The target is a bacterial transposase IS200-like domain-containing protein, with this sequence: MSTFRQIYYHIVFSTKHRKPVLSIEHEDQLYKYIWGIVKNKNCKLYRINGMPDHIHLFTDLHPAVSLSSFVKDIKVSSNLWIKQSGLFPDFEEWQTGYGAFTYSEREKDMIMSYIKNQKEHHKNESFEVEYKNLLKSNRVEFDEKYLW

The starting design is a minibinder of 93 residues: DEEAALDAFVDRAFERLRELVESLPDDPPKLTPSFHIPWEEGQPGRAWLAARPADDPAAPPSIVAPLEFDPLDPEAGDALDALIDAFFDLVRQ

The two are predicted to dock like this:
Amino acid sequence: MSTFRQIYYHIVFSTKHRKPVLSIEHEDQLYKYIWGIVKNKNCKLYRINGMPDHIHLFTDLHPAVSLSSFVKDIKVSSNLWIKQSGLFPDFEEWQTGYGAFTYSEREKDMIMSYIKNQKEHHKNESFEVEYKNLLKSNRVEFDEKYLW
Amino acid sequence: DEEAALDAFVDRAFERLRELVESLPDDPPKLTPSFHIPWEEGQPGRAWLAARPADDPAAPPSIVAPLEFDPLDPEAGDALDALIDAFFDLVRQ
């Protein structure tokens, strides 16, 4: 398949009310669990990273997998896993909704680098500012009262 | 309900995008198309199509086609299909 025909998905979702409950100490176990979910759907997860209040995924989707079911299954399964593991005791649930953005192979390295550097990126920037900047960089008009 | 209708709209849009991307000729396009659904708690029916210069993927989109829709409108899916088709005609230039 030609590289410009490959579709990659950047998916972003947060904890309920953006509470910073996903401790960095245990985040790798959560990310590995999500990696397993994606693999079992015959999709390839290229990068996962985040902060205590949100997660970024960069992935492809198998043609038989719809975007809405992909995100829902990740949220449902990881919610159960988090509660069973006890590793994130203040976690209640994921926030409803998610952002999804498609990219071609030409943007892949840029997006993967952005996701890889989440901890450095957020030393001086909140998730709210990051998400608004993602919308602005894609020229999306938005009403701030509906973001949160 | 509205959440199920939004899921169906999202899935229809991304499946149409997959079809059109797969239909591109072997020559790479001058513009790289993308489809975006912002996260908006409690707000249905917003998305956009964007195209960026292929030689500068960090550049902001040069073409943006915003789409606001009512997921409960039976005509919304056909309007989306028509918009995506027109957008890809521009990308193929």
């Amino acid at each position: 398949m030609s590289t410009f025909r490959q579709i990659y998905y950047h998916i972003v979702f947060s904890t309920k009310h953006r509470k910073p409950v996903l401790s960095i100490e245990h985040e790798d176990q959560l990310y590995k669990y999500i990696w397993g979910i994606v693999k079992n759907k015959n999709c390839k997860l290229y990068r996962i990273n985040g902060m205590p209040d949100h997660i970024h995924l960069f992935t492809d989707l198998h043609p038989a997998v719809s975007l809405s079911s992909f995100v829902k299954d990740i949220k449902v399964s990881s919610n159960l896993w988090i509660k069973q593991s006890g590793l994130f005791p203040d976690f209640e649930e994921w926030q409803t909704g998610y952002g999804a953005f498609t990219y071609s192979e030409r943007e892949k390295d840029m997006i993967m680098s952005y996701i890889k550097n989440q901890k450095e990126h957020h030393k001086n920037e909140s998730f709210e500012v990051e998400y608004k900047n993602l919308l602005k960089s894609n020229r999306v008009e938005f009403d701030e009262k509906y973001l949160w | 309900d509205e959440e199920a209708a939004l899921d169906a709209f999202v899935d229809r849009a991304f499946e149409r995008l997959r079809e059109l991307v797969e239909s591109l000729p072997d020559d790479p396009p001058k513009l790289t198309p993308s489809f975006h659904i912002p996260w908006e708690e409690g707000q249905p029916g917003r998305a956009w199509l964007a195209a960026r210069p292929a030689d500068d993927p960090a550049a902001p989109p040069s073409i943006v086609a915003p789409l606001e829709f009512d997921p409960l409108d039976p005509e919304a899916g056909d309007a989306l299909d028509a918009l995506i088709d027109a957008f890809f005609d521009l990308v193929r230039q």

The site centres on a target strand running from Gly99 to Tyr103, which pairs with the binder's first strand. The binder's first helix lies against target Ile7, Tyr9 and Leu67, while its loops and other strands reach target Phe4, Thr96, Arg106 and the stretch around Val140. All structures and outcomes here are computed, and none has been confirmed by experiment. Every edit is made to the working design, the best binder so far, and is judged against it.

Trial 1 changes tryptophan 39 to arginine and glutamine 43 to arginine. Predicted affinity turns out far lower. In the starting loop, binder Trp39 rests on target Thr96 and Gly97, and binder Gln43 on target Tyr146. The variant cannot be placed reliably on the target. Flexible, charged arginines may suit this surface poorly, though either edit could be responsible.

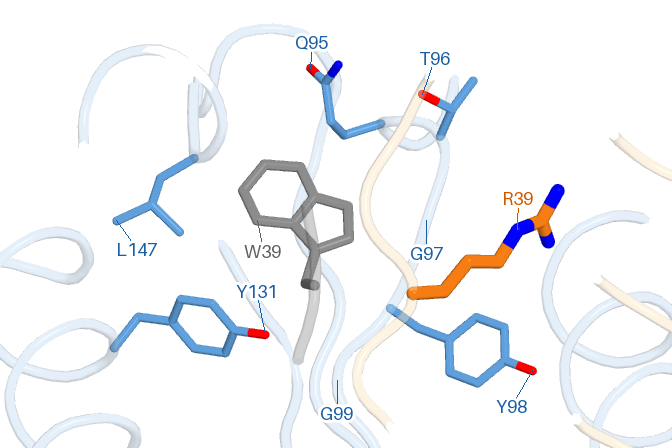
Tryptophan 39 to arginine is overlaid on the earlier pose near target Thr96, Gly97 and Tyr98, with the old side chain gray, the new one orange and target residues blue. Each close-up shows one of several predicted models, with close polar atoms joined by dashes; the text counts only contacts that most of the models share.

Trial 2 changes proline 38 to leucine. Binding is predicted to get much weaker. Binder Pro38, just past the first strand, only grazes target Tyr98, Gly99 and Tyr131, yet no dependable complex emerges with leucine. Proline restricts the backbone, so it may serve to shape the loop that follows.

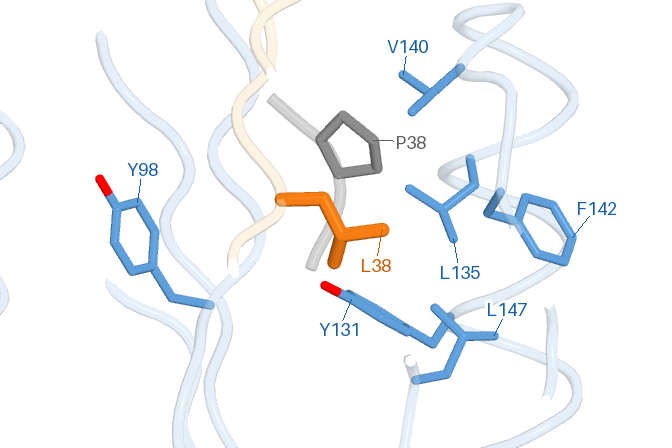
Proline 38 to leucine is shown near target Tyr98, Tyr131 and Leu135.

Trial 3 changes leucine 17 to phenylalanine. The prediction places it above the working design, and it is carried forward. On the binder's first helix, leucine touches target Ile7 and Thr102, whereas phenylalanine touches only Ile7. Elsewhere, binder Ile37 gains packing against target Tyr98 and Ala100. The larger ring may fill this hydrophobic space better and subtly reseat the binder.

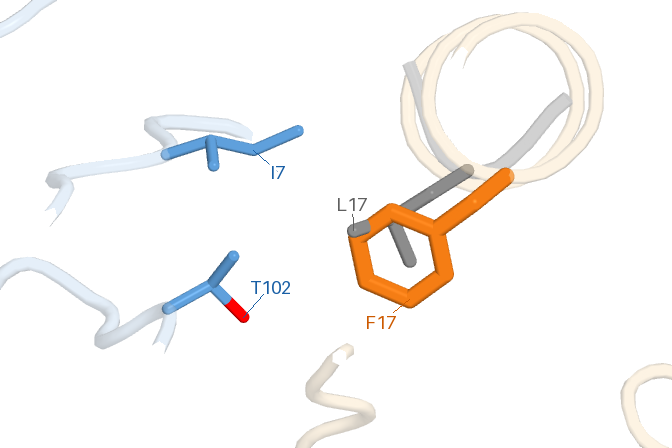
Leucine 17 to phenylalanine is shown beside target Ile7 and Thr102.

Trial 4, isoleucine 37 to valine, is predicted to be roughly neutral for binding and is not kept. In the binder's first strand, valine preserves the backbone hydrogen bond to target Ala100 and the packing on Tyr98 and Ala100, but no longer reaches Leu67. Both residues branch close to the backbone, a shape that suits strands and may explain the tolerance.

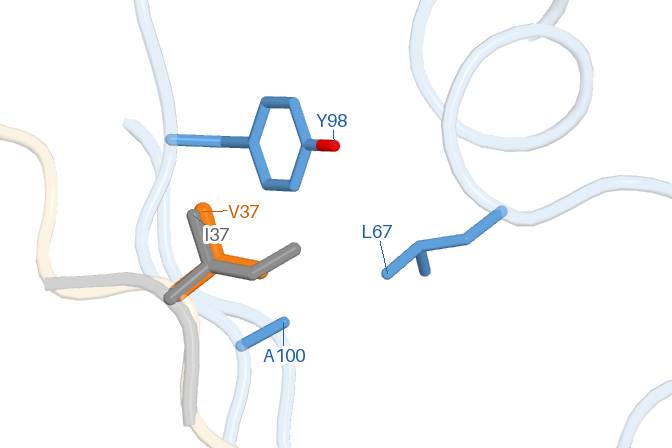
Isoleucine 37 to valine is shown with target Leu67, Tyr98 and Ala100.

Trial 5 changes aspartate 7 to glutamate and aspartate 11 to arginine. Computed affinity turns out far lower. On the first helix, binder Asp7 forms a salt bridge with target Lys72, and binder Asp11 hydrogen-bonds to target Ser66 and Ser68. The variant has no trustworthy placement. Arginine cannot accept hydrogen bonds as aspartate does, which offers one explanation, but the edits are not tested separately.

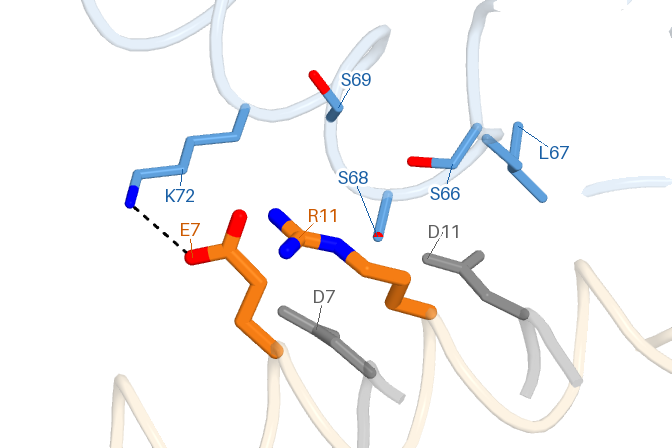
Aspartate 7 to glutamate and aspartate 11 to arginine are shown facing target Ser66, Ser68 and Lys72.

Trial 6 changes phenylalanine 35 to lysine and arginine 52 to glutamine. Binding is expected to get much weaker. Binder Phe35 pairs through its backbone with target Thr102, and binder Arg52, on the second strand, hydrogen-bonds to target Asn138. After the edits, the arrangement of the complex is uncertain. A new charge beside the paired strands, the loss of arginine's reach, or both could contribute.

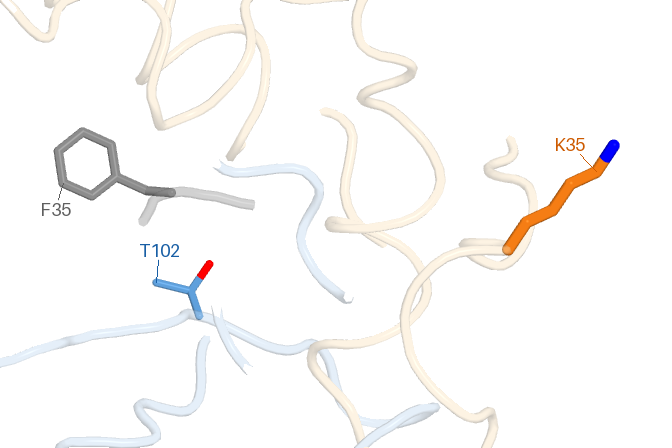
Phenylalanine 35 to lysine is overlaid on the earlier pose beside target Thr102.

Trial 7 changes proline 29 to alanine. Modelling places it below the working design. The proline, in a binder loop, lies against target Phe4, while alanine leaves that ring and only brushes target Arg106. Binder Leu24 also loses contact with target Phe4. Proline sits well against aromatic rings, and its stiffness probably helps hold the loop there.

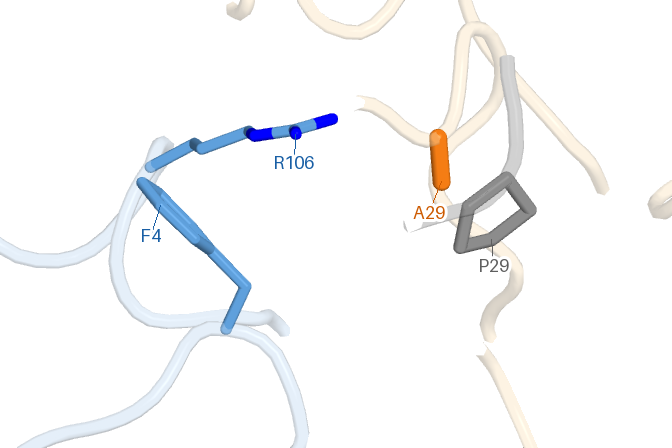
Proline 29 to alanine is shown with target Phe4 and Arg106.

Trial 8 changes phenylalanine 35 to leucine and alanine 50 to leucine. The pair is a predicted gain for binding, and both edits join the working design. Binder Leu35 keeps the backbone bonds to target Thr102. On the second strand, binder Leu50 reaches target Asn138 and Val140, where alanine makes no lasting contact. That added packing is a plausible cause, although neither edit can be credited alone.

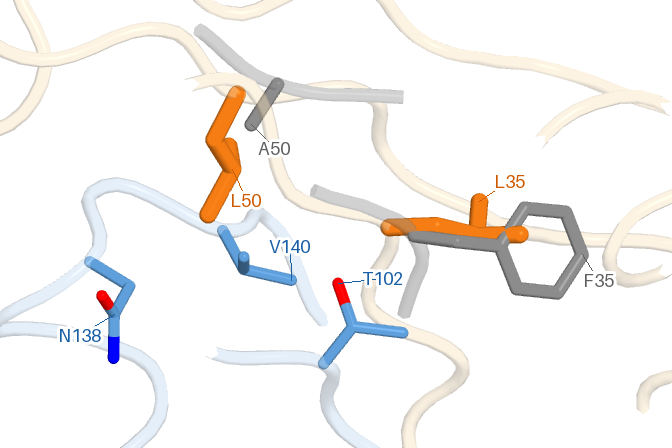
Phenylalanine 35 to leucine and alanine 50 to leucine are shown with target Thr102, Asn138 and Val140.

Trial 9 changes glutamate 40 to isoleucine. Predicted affinity turns out higher, and the edit is kept. The glutamate, in a binder loop, skims a target segment containing the acidic Glu141 and Asp143. Isoleucine instead lies against target Tyr98 and forms a backbone hydrogen bond with it. The edit may both relieve charge repulsion and extend the strand pairing.

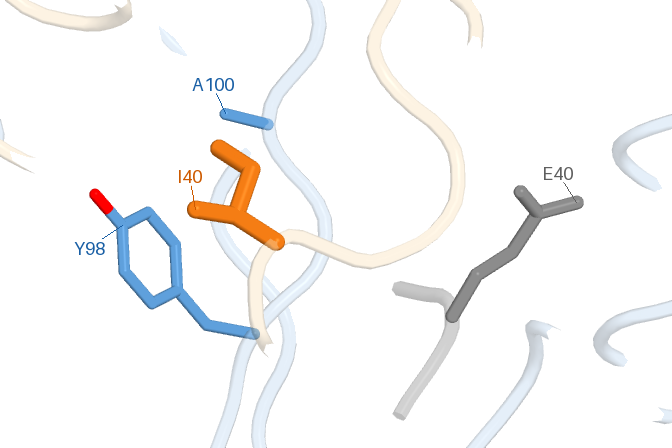
Glutamate 40 to isoleucine is shown near target Tyr98 and Ala100, with the old binder overlaid on the new pose.

Trial 10 changes histidine 36 to proline. Predicted binding gets much weaker. From the first strand, binder His36 contacts target Phe101, Tyr103 and Asn138, and the proline variant finds no convincing position on the target. Proline lacks a backbone amide hydrogen and fits poorly within strands, so it probably disturbs the pairing as well as removing histidine's contacts.

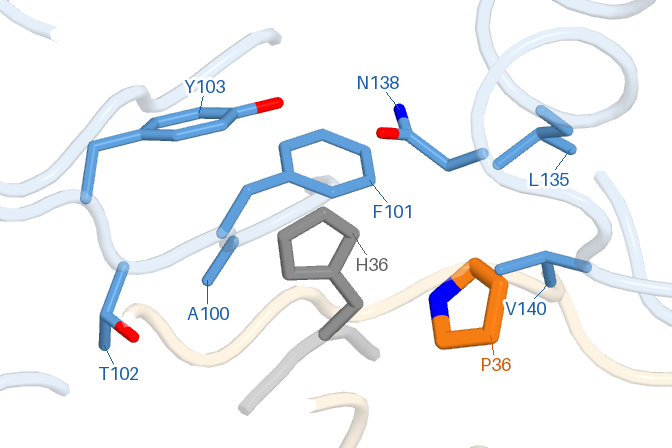
Histidine 36 to proline is overlaid on the earlier pose near target Phe101, Tyr103 and Asn138.

Trial 11 changes isoleucine 37 to alanine. The prediction puts it far below the working design. By now the only steady contact of binder Ile37 is its backbone bond to target Ala100, so contacts do not explain why the variant cannot be placed reliably. Since valine is tolerated in trial 4, a branched side chain may be needed to support the strand.

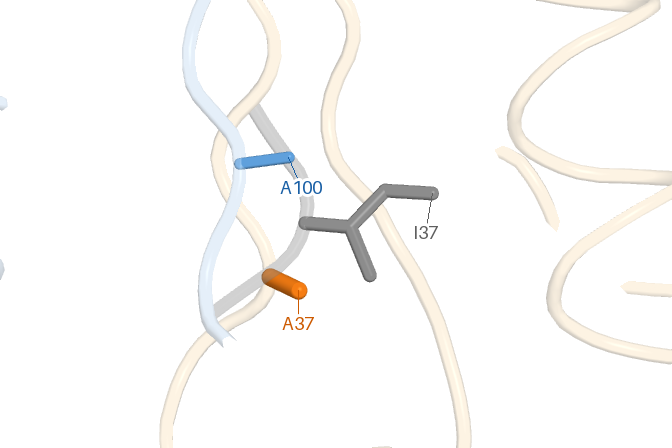
Isoleucine 37 to alanine is overlaid on the earlier pose beside target Ala100.

Trial 12 changes leucine 24 to tryptophan and glutamate 41 to tyrosine. Together they are about neutral for modelled binding, and neither is kept. Both sit in binder loops. Tryptophan preserves leucine's packing on target Phe4 and its backbone bond to Arg5. Tyrosine stays against target Gly97 but gives up glutamate's hydrogen bond and packing with Thr96, apparently at little net cost.

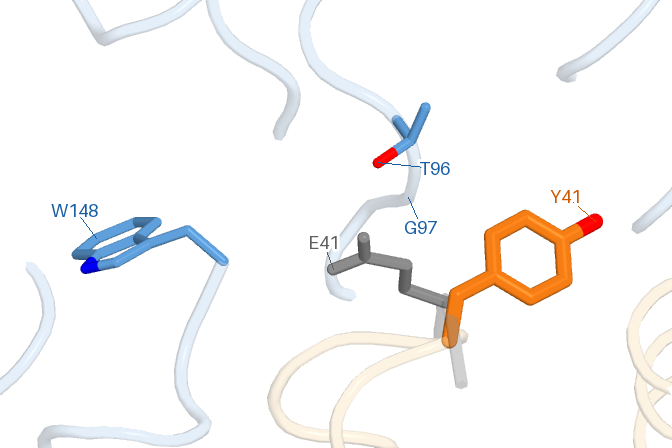
Glutamate 41 to tyrosine is shown with target Thr96, Gly97 and Trp148.

Trial 13 changes valine 21 to aspartate and proline 28 to phenylalanine. Computed affinity falls steeply. Binder Val21, on the first helix, touches target Arg5 and Ile7, and binder Pro28, in the following loop, touches target Phe4. No well-defined complex remains. Burying a charge beside target Ile7 could be costly, as could loosening the loop, and this trial cannot distinguish them.

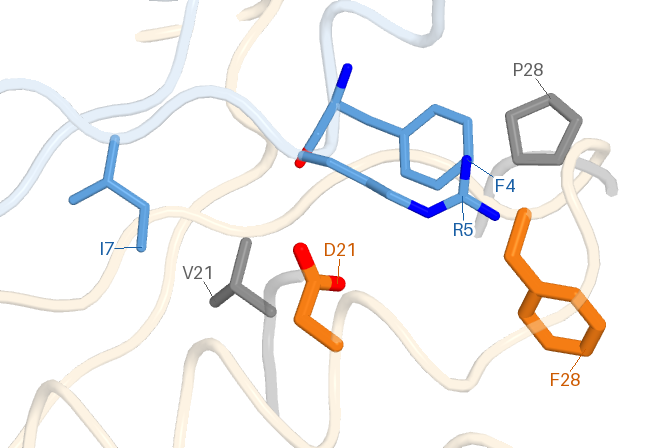
Valine 21 to aspartate and proline 28 to phenylalanine are overlaid on the earlier pose near target Phe4, Arg5 and Ile7.

Trial 14 changes leucine 50 to alanine and alanine 54 to threonine. Binding is predicted to get weaker. Binder Ala50 no longer reaches target Val140. In the nearby loop, binder Thr54 keeps the backbone bond to target Arg106 but loses alanine's packing against it. The result fits a useful role for leucine at 50, though a second edit again clouds the comparison.

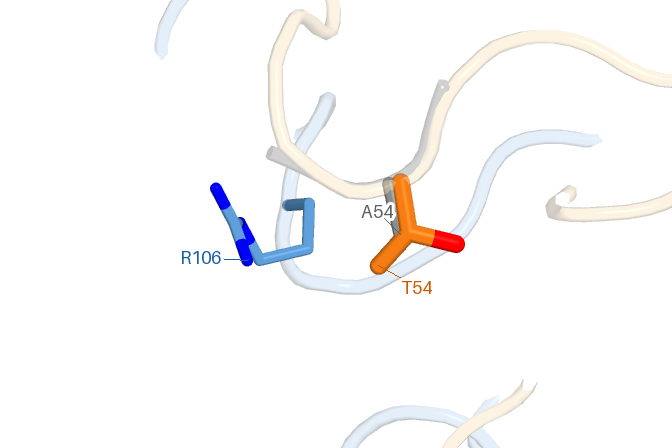
Alanine 54 to threonine is shown beside target Arg106.

Trial 15 changes aspartate 7 to serine and isoleucine 37 to alanine. Modelling ranks the pair far below the working design. Serine loses the salt bridge to target Lys72 and scarcely reaches Ser68, while alanine keeps the backbone bond to target Ala100. Because the alanine edit alone is very costly in trial 11, this result says little about the worth of the salt bridge.

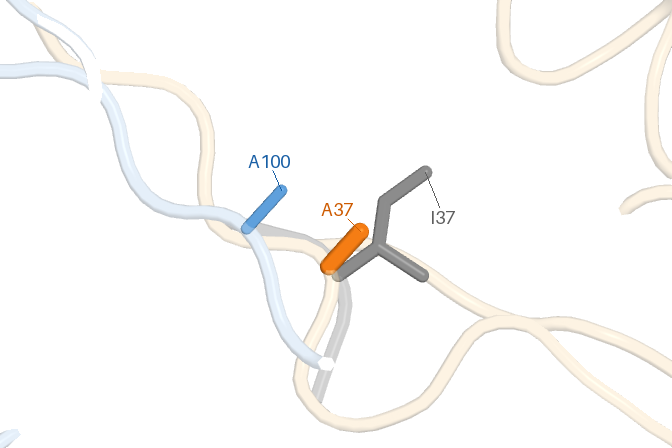
Isoleucine 37 to alanine is shown beside target Ala100.

Trial 16, glutamate 41 to tyrosine on its own, is essentially neutral for predicted binding and is not adopted. Tyrosine again keeps contact with target Gly97 and loses the hydrogen bond to Thr96. That bond may add little, as is common where water competes, or small shifts elsewhere may compensate.

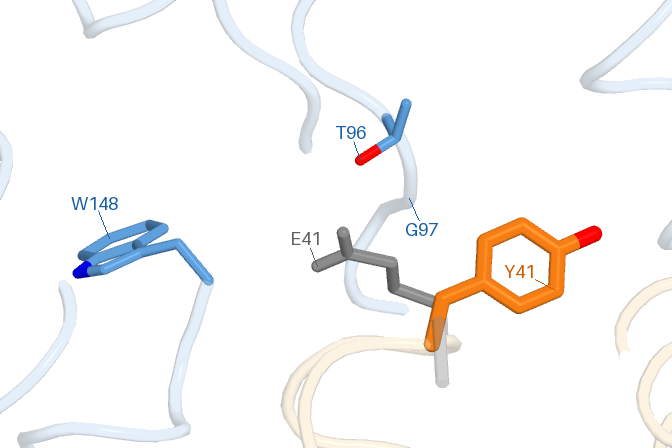
Glutamate 41 to tyrosine is shown near target Thr96, Gly97 and Trp148.

Trial 17 changes tryptophan 39 to tyrosine. Predicted affinity turns out lower. In the working design, binder Trp39 hydrogen-bonds to the backbone of target Thr96 and nestles among Gly97, Tyr98, Tyr131, Leu147 and Trp148. Tyrosine makes a backbone bond with target Tyr98 but packs only against Gly97. Its single ring seems too small to span the space that tryptophan covers.

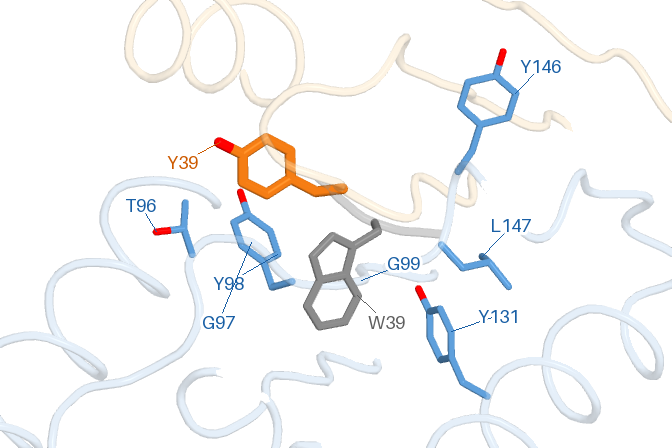
Tryptophan 39 to tyrosine is shown among target Thr96, Gly97, Tyr98, Tyr131 and Leu147.

The best design of the series carries leucine 17 to phenylalanine, phenylalanine 35 to leucine, glutamate 40 to isoleucine and alanine 50 to leucine. It ranks far above the start in predicted binding, and its interface is modelled with confidence.

Its sequence is: DEEAALDAFVDRAFERFRELVESLPDDPPKLTPSLHIPWIEGQPGRAWLLARPADDPAAPPSIVAPLEFDPLDPEAGDALDALIDAFFDLVRQ

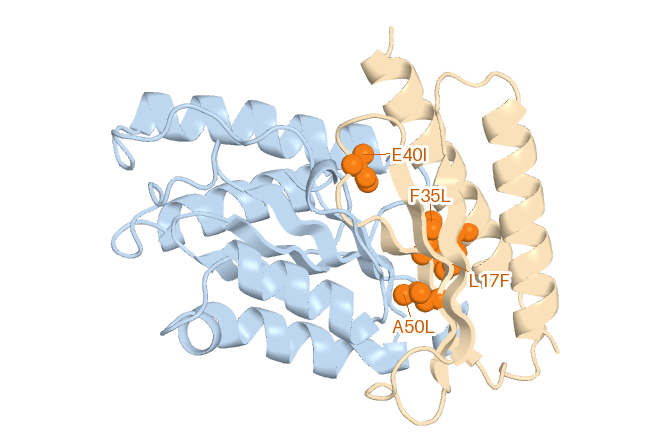
The final complex is shown with the target pale blue, the binder pale orange and the side chains that differ from the start as orange spheres.

The predictions favor a binder that pairs its backbone with target Tyr98, Ala100 and Thr102, here through binder positions 40, 37 and 35. Along that stretch of the binder they favor histidine at 36, isoleucine or valine at 37, proline at 38, tryptophan at 39 and isoleucine over glutamate at 40. On the flanks they favor hydrophobic cover: phenylalanine at 17 against target Ile7, proline at 29 against target Phe4, and leucine at 50 against target Val140, the last introduced together with leucine at 35. Binder position 41 accepts glutamate or tyrosine, and 24 appears to accept leucine or tryptophan.

The clearest things to avoid in the binder are proline at 36, alanine at 29 or 37, leucine at 38 and the smaller tyrosine at 39. On the less certain evidence of paired edits, the predictions also favor keeping the binder's aspartates at 7 and 11 opposite target Lys72, Ser66 and Ser68, keeping its arginine at 52 near target Asn138, and leaving binder positions 21, 35 and 39 free of charge.